# Substitutions in a minibinder against a DUF2237 domain-containing protein

The target was a bacterial DUF2237 domain-containing protein.

Target sequence: MTTATNVLGTPLAPCCTSPMTGFYRDGCCNTGAGDMGVHVVCAQMTPEFLAFTKAQGNDLSTPMPAFQFPGLKPGDRWCLCAPRWQEALEAGVAPPVILDATHASAVEHVSLADLKNYAL

Starting minibinder: QTAKEYLEEFVEKNKYTEEERTVFKMYRSFLESQVRRKLRKLGLEFDEEIFLRYFRESIERSLRKHKERPELLALLFRIVT

The predicted pose of the binder on its target:
């Protein structure tokens, strides 16, 4: 049971367990003191975002078996680093977001209006 | 020397695997992205030598804190993904 809240002020819903996402790899876009990446934006992968973020040095599509990371495909949901979501937004390729699964602290890094404009 | 050049020497010297090298490259890219964003908000220019010192110190701190290589790489991978 999570005690965190989402950007809508309700309990934080799980983002995805297949693939297992989250900074803590528990399926939720929770965050804490050690989460330098601020993995709080639950987003649904698109081909455009995956290609863009890979070009920015954030390759989420290539499997990394040593790290139990299967590589993301379009349609997969993942707890994205908030700054990575913002840079994609600025480039016009932000993926859709799941507000119920997006941690309330996301608004410290991206605007709620922008998140709502991309809500599934 | 740039942070990219430092990293190439660092991963070669320590004989990291290709997957481990990828994690370090992602970490450098992640840190650079965060630094550039913060500097842009402050109206400041990005400086390669300052970033190199910051990146090197970040690596050295991580190595001191996480003596076991697998723990360090797993943490860095979680940070960037």
């Amino acid at each position: 049971m999570t005690t965190a809240t989402n950007v809508l002020g309700t309990p934080l819903a799980p983002c995805c367990t297949s693939p297992m996402t989250g900074f803590y790899r528990d399926g939720c876009c929770n965050t804490g003191a050690g989460d330098m990446g601020v993995h709080v934006v639950c987003a649904q992968m698109t081909p455009e975002f995956l290609a863009f973020t890979k070009a920015q040095g954030n390759d989420l599509s290539t499997p990394m078996p040593a790290f139990q990371f299967p590589g993301l495909k379009p349609g997969d949901r993942w707890c994205l680093c908030a700054p990575r979501w913002q840079e994609a937004l600025e480039a016009g390729v932000a993926p859709p977001v799941i507000l119920d699964a997006t941690h309330a602290s996301a608004v410290e890094h991206v605007s709620l209006a922008d998140l709502k404009n991309y809500a599934l | 020397q740039t942070a990219k050049e430092y990293l190439e020497e660092f991963v070669e010297k320590n004989k990291y695997t290709e997957e481990e090298r990828t994690v370090f490259k992602m970490y450098r890219s992640f840190l650079e992205s965060q630094v550039r964003r913060k500097l842009r908000k402050l109206g400041l220019e990005f400086d390669e030598e300052i970033f190199l010192r910051y990146f090197r110190e970040s690596i050295e701190r991580s190595l001191r804190k996480h003596k076991e290589r697998p723990e360090l790489l797993a943490l860095l991978f979680r940070i960037v993904t």

Every structure and every effect on binding described here was a computational prediction, not a measurement.

## p.Glu19Leu/p.Gln34Met/p.Arg78Gln/p.Ile79Gln

The mutant p.Glu19Leu/p.Gln34Met/p.Arg78Gln/p.Ile79Gln underperformed the starting design in silico. On binder helix 2, Leu19 kept the glutamate's contact with target Met64 and added target Phe67, while Met34 merely rested against target Met36, whose backbone Gln34 had hydrogen-bonded.

On binder helix 4, Gln78 gave up the arginine's packing against target Arg25. Binder Gln79 stayed against target Met36, reached target Phe23 and formed hydrogen bonds to the target backbone at Gly34 and Met36. Such bonds may not repay the cost of taking a polar group out of water, but no single substitution could be blamed. The starting design remained the current lead.

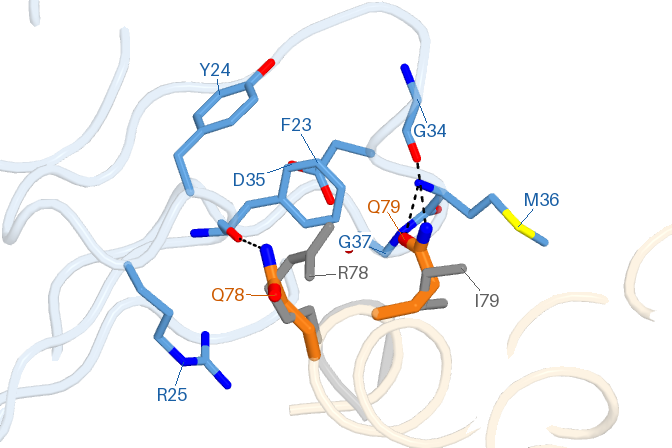
Binder p.Ile79Gln and p.Arg78Gln near target Phe23, Arg25, Gly34 and Met36, with old side chains gray, new ones orange and target residues blue. In every panel, a dashed line is a polar contact in that particular model; only those that persist from model to model count as bonds in the text.

## p.Glu19Leu/p.Ala74Gly

Predicted binding was much weaker with p.Glu19Leu/p.Ala74Gly, and the pair was dropped. Binder position 19 shifted from target Met64 to target Ala66 and Phe67, while binder position 74 only grazed that phenylalanine before and after. Elsewhere, binder Ser29 lost its hydrogen bond to target Arg84. Glycine's flexibility may have loosened helix 4, although its effect was not separated from the leucine's.

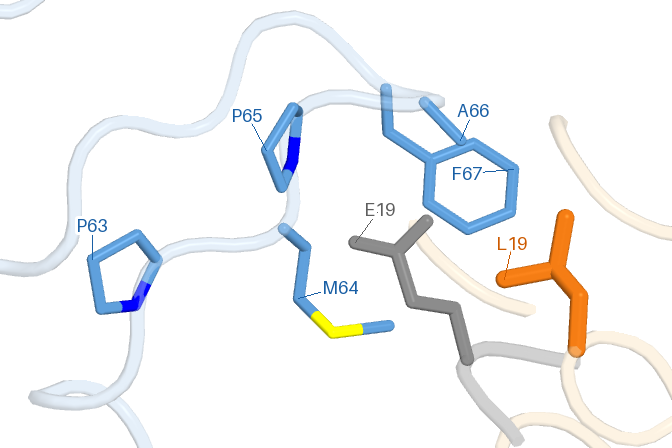
Binder p.Glu19Leu beside target Met64, Ala66 and Phe67.

## p.Val80Met

On its own, p.Val80Met was predicted to be severely damaging and was not kept. At this helix 4 position, both valine and methionine made only marginal contact with target His39, Asn58 and Cys81, so the direct contacts explained little. Binder Ser29, however, lost its hold on target Gly57 and Arg84. The longer side chain might have disturbed how the binder's helices sat together.

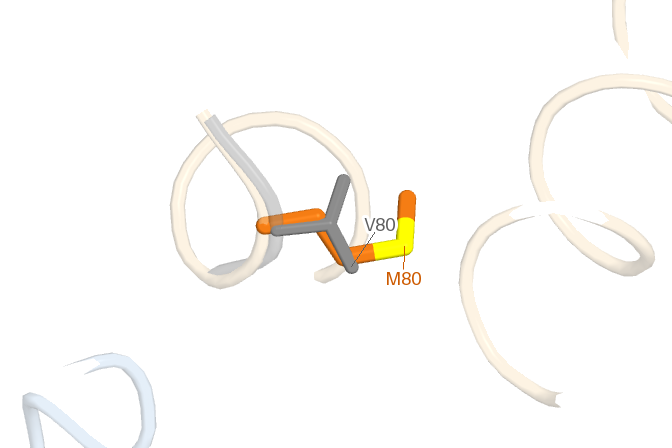
Binder p.Val80Met, with no target residue close enough to be drawn.

## p.Arg78Phe

Predicted affinity decreased with p.Arg78Phe, leaving the current lead unchanged. Like the arginine, binder Phe78 lay against target Phe23 and Arg25 and bonded through its backbone to target His39. Its ring could not donate the arginine's hydrogen bond to the backbone of target Phe23, and binder Ser29 again parted from target Gly57 and Arg84. These losses may have contributed together.

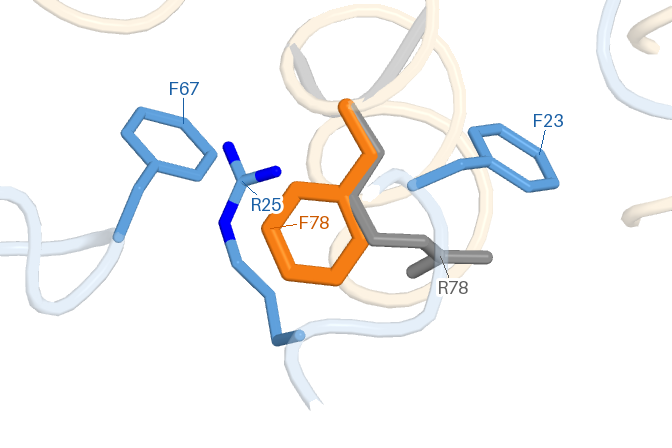
Binder p.Arg78Phe with target Phe23, Arg25 and Phe67.

## p.Phe77His

The helix 4 substitution p.Phe77His was predicted to be tolerated. Histidine nestled against target Met64, Phe67 and Phe69 just as phenylalanine had, suggesting that this hydrophobic loop accepted a smaller, more polar ring. With no clear gain, the current lead stayed.

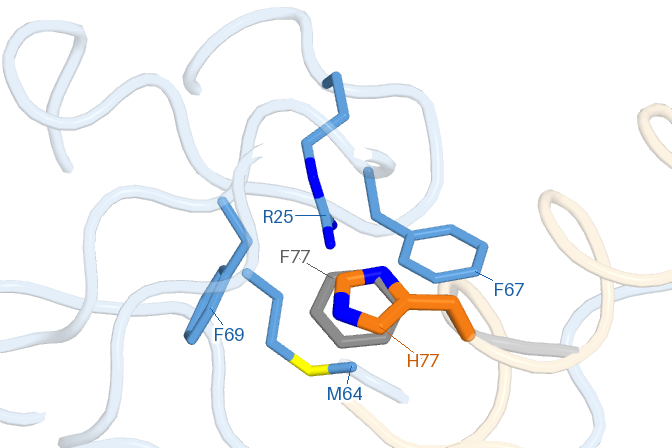
Binder p.Phe77His among target Met64, Phe67 and Phe69.

## p.Tyr27Trp/p.Ser29Thr/p.Arg37Lys/p.Leu73Ile

Together, p.Tyr27Trp/p.Ser29Thr/p.Arg37Lys/p.Leu73Ile were predicted to destabilize the complex. Binder Trp27 leaned on target Met36, which the tyrosine had only brushed. Binder Thr29 kept the bond to target Arg84 but switched its backbone partner from target Gln56 to Gly57, and binder Ile73 preserved the contact with target Phe67.

Binder Lys37 lost the arginine's salt bridge to target Glu90 and most of its contact with target Gln86, so conserving charge did not conserve the interactions. The responsible substitution remained unclear, and none was retained.

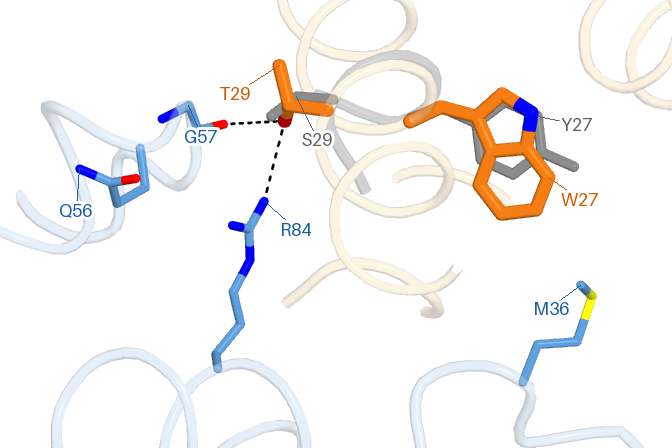
Binder p.Ser29Thr and p.Tyr27Trp with target Met36, Gln56, Gly57 and Arg84.

## p.Met26Pro/p.Leu31Asn/p.Leu73Val/p.Arg78Leu

The mutant p.Met26Pro/p.Leu31Asn/p.Leu73Val/p.Arg78Leu underperformed by a wide margin in silico and was discarded. In the current lead, binder Met26 had met target Asn58, binder Leu73 target Phe67, and binder Arg78 target Phe23, Arg25 and His39; binder Leu31 had scarcely reached target Met36. The mutant could not be placed reliably on the target, so its contacts were unknown. Proline within helix 2 was a plausible but unproven cause, since it lacks the backbone amide hydrogen that helices rely on.

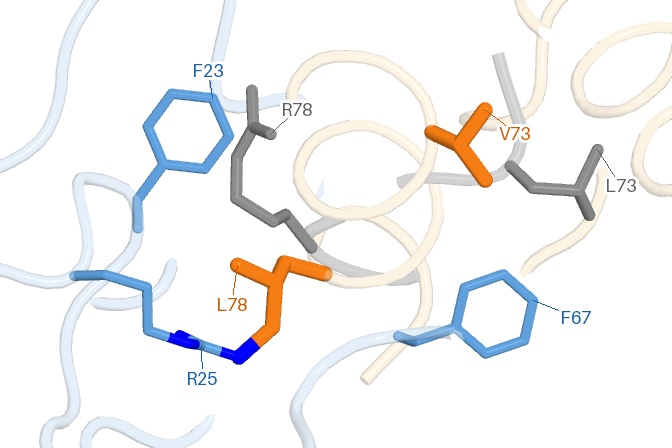
Binder p.Arg78Leu and p.Leu73Val with target Phe23, Arg25 and Phe67.

## p.Phe30Leu/p.Phe77His

Predicted binding was stronger with p.Phe30Leu/p.Phe77His, which became the current lead. On helix 2, binder Phe30 had pressed against target Met36 and Gly37, whereas Leu30 only skimmed target Gly37 and Arg84. Binder Tyr27 now settled against target Met36. Binder His77 kept the phenylalanine's partners, while binder Arg78 lost its hydrogen bond to target Phe23.

Because p.Phe77His alone had been neutral, the gain probably involved Leu30, by itself or with the histidine. A smaller side chain may have let helix 2 sit more comfortably.

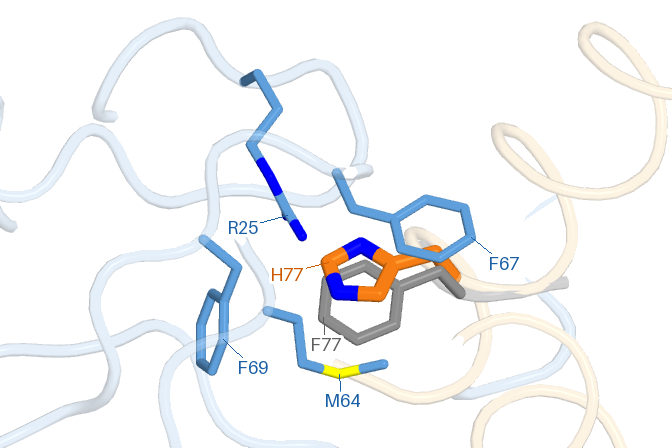
Binder p.Phe77His near target Arg25, Met64, Phe67 and Phe69.

## p.Ser33Ile

The substitution p.Ser33Ile was predicted to be advantageous and was carried forward. Binder Ser33 on helix 2 had hydrogen-bonded to target Glu87; isoleucine instead packed against Arg84 and Glu87 on the target helix. Charged residues have nonpolar stems, and covering them was apparently worth more than the serine's bond. Binder Leu30 also gained contact with target Cys81 and Pro83, and binder Arg78 recovered its bond to target Phe23, although binder Glu19 lost packing against target Ala66.

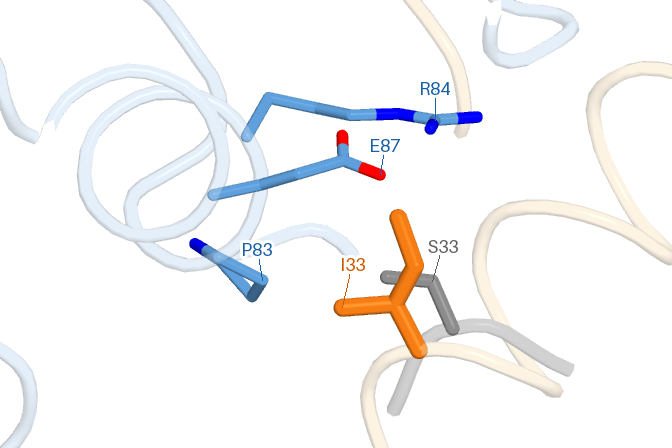
Binder p.Ser33Ile beside target Pro83, Arg84 and Glu87.

## p.Met26Ala/p.Ile79Val

Predicted affinity hardly changed with p.Met26Ala/p.Ile79Val, so the pair was not adopted. Binder Ala26 lost the methionine's contact with target Asn58, but its backbone bonded to target Arg84. Binder Val79 preserved the isoleucine's interactions with target Met36 and His39. Meanwhile, binder Arg37 traded target Gln86 and Glu90 for hydrogen bonds to target His109 and the backbone of target Glu108, suggesting that its salt bridge was replaceable.

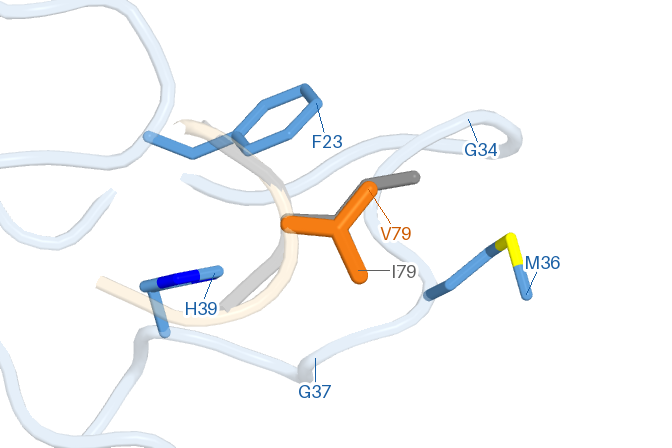
Binder p.Ile79Val with target Phe23, Met36 and His39.

## p.Glu19Gln

In silico, p.Glu19Gln performed on a par with the current lead and did not replace it. Both residues lay against target Met64 and hydrogen-bonded to the backbone of target Ala66. The negative charge at this binder position therefore seemed dispensable.

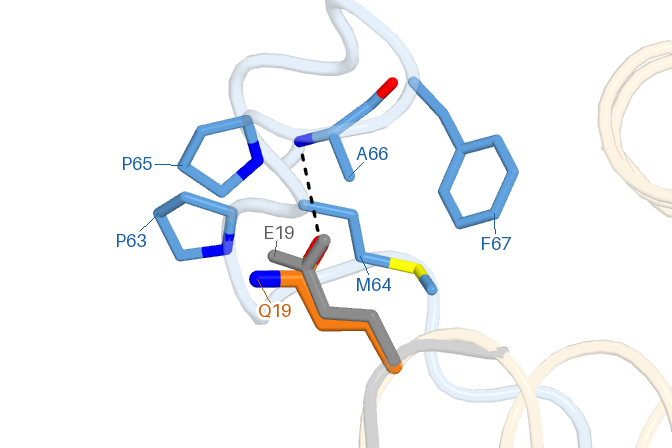
Binder p.Glu19Gln alongside target Met64, Pro65 and Ala66.

## p.Val23Lys/p.Met26Trp

The helix 2 pair p.Val23Lys/p.Met26Trp was predicted to destabilize the complex greatly and was rejected. Binder Lys23 added target Met64 to the valine's contact with target Phe67. Binder Trp26 spread beyond target Asn58 to target Gly57, Asp59 and Met64, hydrogen-bonding to the glycine's backbone.

Yet binder Glu19 lost its bond to target Ala66, and binder His77 lost touch with target Met64. A charge beside hydrophobic residues, crowding by the large ring, or both could have outweighed the added contacts.

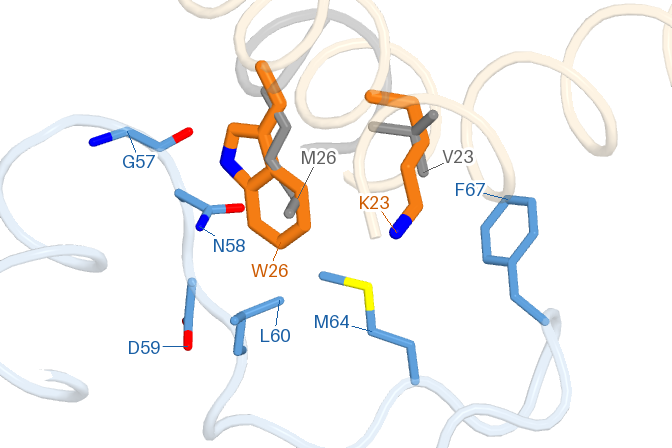
Binder p.Met26Trp and p.Val23Lys with target Gly57, Asn58, Met64 and Phe67.

## p.Lys4Glu/p.Tyr27Phe/p.Ile33Ser/p.His77Phe

With p.Lys4Glu/p.Tyr27Phe/p.Ile33Ser/p.His77Phe, predicted binding was weaker, and the current lead stood. Binder position 4, on helix 1, had no consistent target contact in either form, and the rings at binder positions 27 and 77 kept their partners. Binder Ser33 exchanged packing against target Arg84 and Glu87 for its old hydrogen bond, and binder Leu30 left target Pro83. Since p.Ser33Ile had helped on its own, its reversal was the likeliest cause.

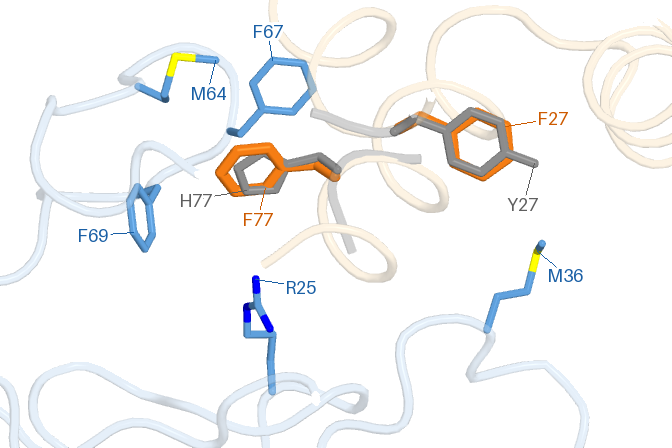
Binder p.His77Phe and p.Tyr27Phe with target Met36, Met64, Phe67 and Phe69.

## p.Glu19Gln/p.Ile33Leu/p.Ala74Glu/p.Leu75Ala

The mutant p.Glu19Gln/p.Ile33Leu/p.Ala74Glu/p.Leu75Ala outperformed the current lead in silico and took its place. Binder Leu33 kept target Arg84 and Glu87 and reached target Pro83, which binder Leu30 released. Binder Gln19, previously neutral alone, retained the glutamate's contacts. On helix 4, binder position 74 still only grazed target Phe67, and binder position 75 had no stable partner before or after. Leucine's shape and greater helix propensity might have helped at position 33, but the helix 4 substitutions could also have contributed.

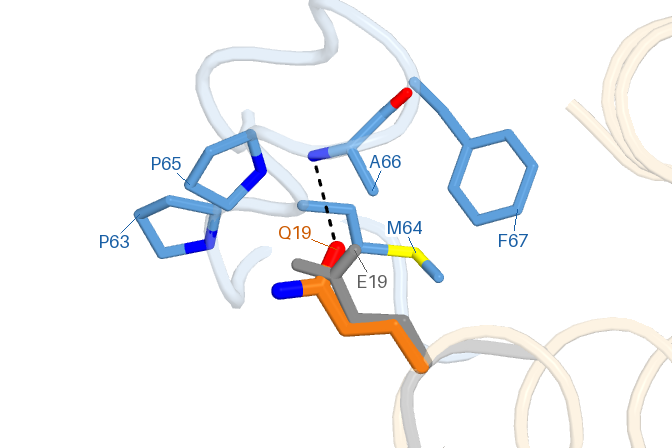
Binder p.Glu19Gln near target Met64, Ala66 and Phe67.

## p.Arg40Glu

The charge reversal p.Arg40Glu was predicted to be tolerated but was not kept. Binder Arg40 on helix 2 had formed a salt bridge with target Glu90, whereas the glutamate made no lasting target contact. That bridge probably contributed little, as is common for ion pairs exposed to water.

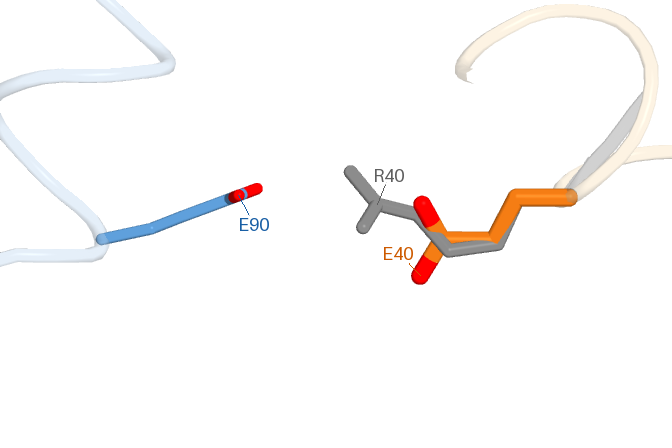
Binder p.Arg40Glu with target Glu90.

## p.Ser29Thr

Predicted binding stayed about the same with p.Ser29Thr, and the serine was retained. Binder Thr29 held on to target Gly57 and Arg84 but lost the bond to the backbone of target Gln56. Binder Lys25 and Met26 gained contacts with target Gly57 and Arg84, respectively, while binder Tyr27, His77 and Thr81 lost theirs with target Met36, Met64 and Leu60. These shifts may have balanced out.

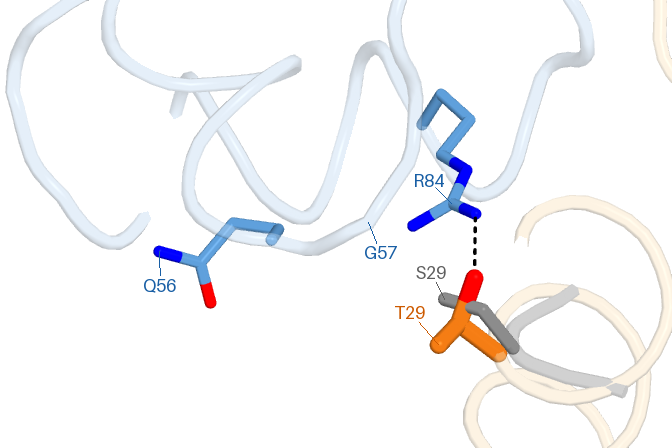
Binder p.Ser29Thr beside target Gln56, Gly57 and Arg84.

## The resulting design

The best design carried p.Glu19Gln/p.Phe30Leu/p.Ser33Leu/p.Ala74Glu/p.Leu75Ala/p.Phe77His. Its predicted binding was much stronger than the starting design's, and its interface was modelled with confidence.

Final sequence: QTAKEYLEEFVEKNKYTEQERTVFKMYRSLLELQVRRKLRKLGLEFDEEIFLRYFRESIERSLRKHKERPELLEALHRIVT

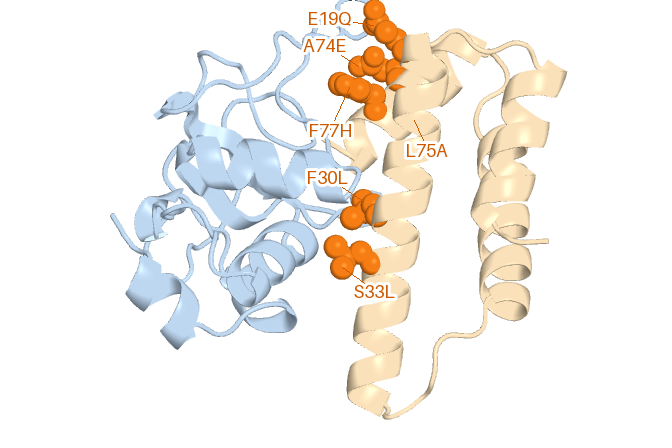
The whole final complex, with the target pale blue, the binder pale orange and side chains that differ from the start as orange spheres.

## What the predictions favored

Binder helices 2 and 4 carried the interface. The clearest preference was for a branched hydrophobic residue at binder position 33, against the target helix bearing Pro83, Arg84 and Glu87. Leucine was favored over phenylalanine at binder position 30, at least alongside His77. Binder position 29 accepted serine or threonine, and loss of its bond to target Arg84 accompanied several predicted setbacks.

Binder Val23, Leu73 and a ring at position 77, either histidine or phenylalanine, covered the target's Met64, Phe67 and Phe69 patch. The predictions favored keeping binder Arg78 against target Phe23, and isoleucine or valine at binder position 79 against target Met36. Backbone bonds from both positions to target His39, and from binder Thr81 to target Trp78, held the binder's end in place. Charge at binder positions 19 and 40 mattered little.

The predictions argued against methionine at binder position 80 and phenylalanine at 78. With less certainty, because they appeared only in combinations, they also disfavored proline or glycine within the contacting helices, leucine at binder position 19, and lysine at 23 paired with tryptophan at 26.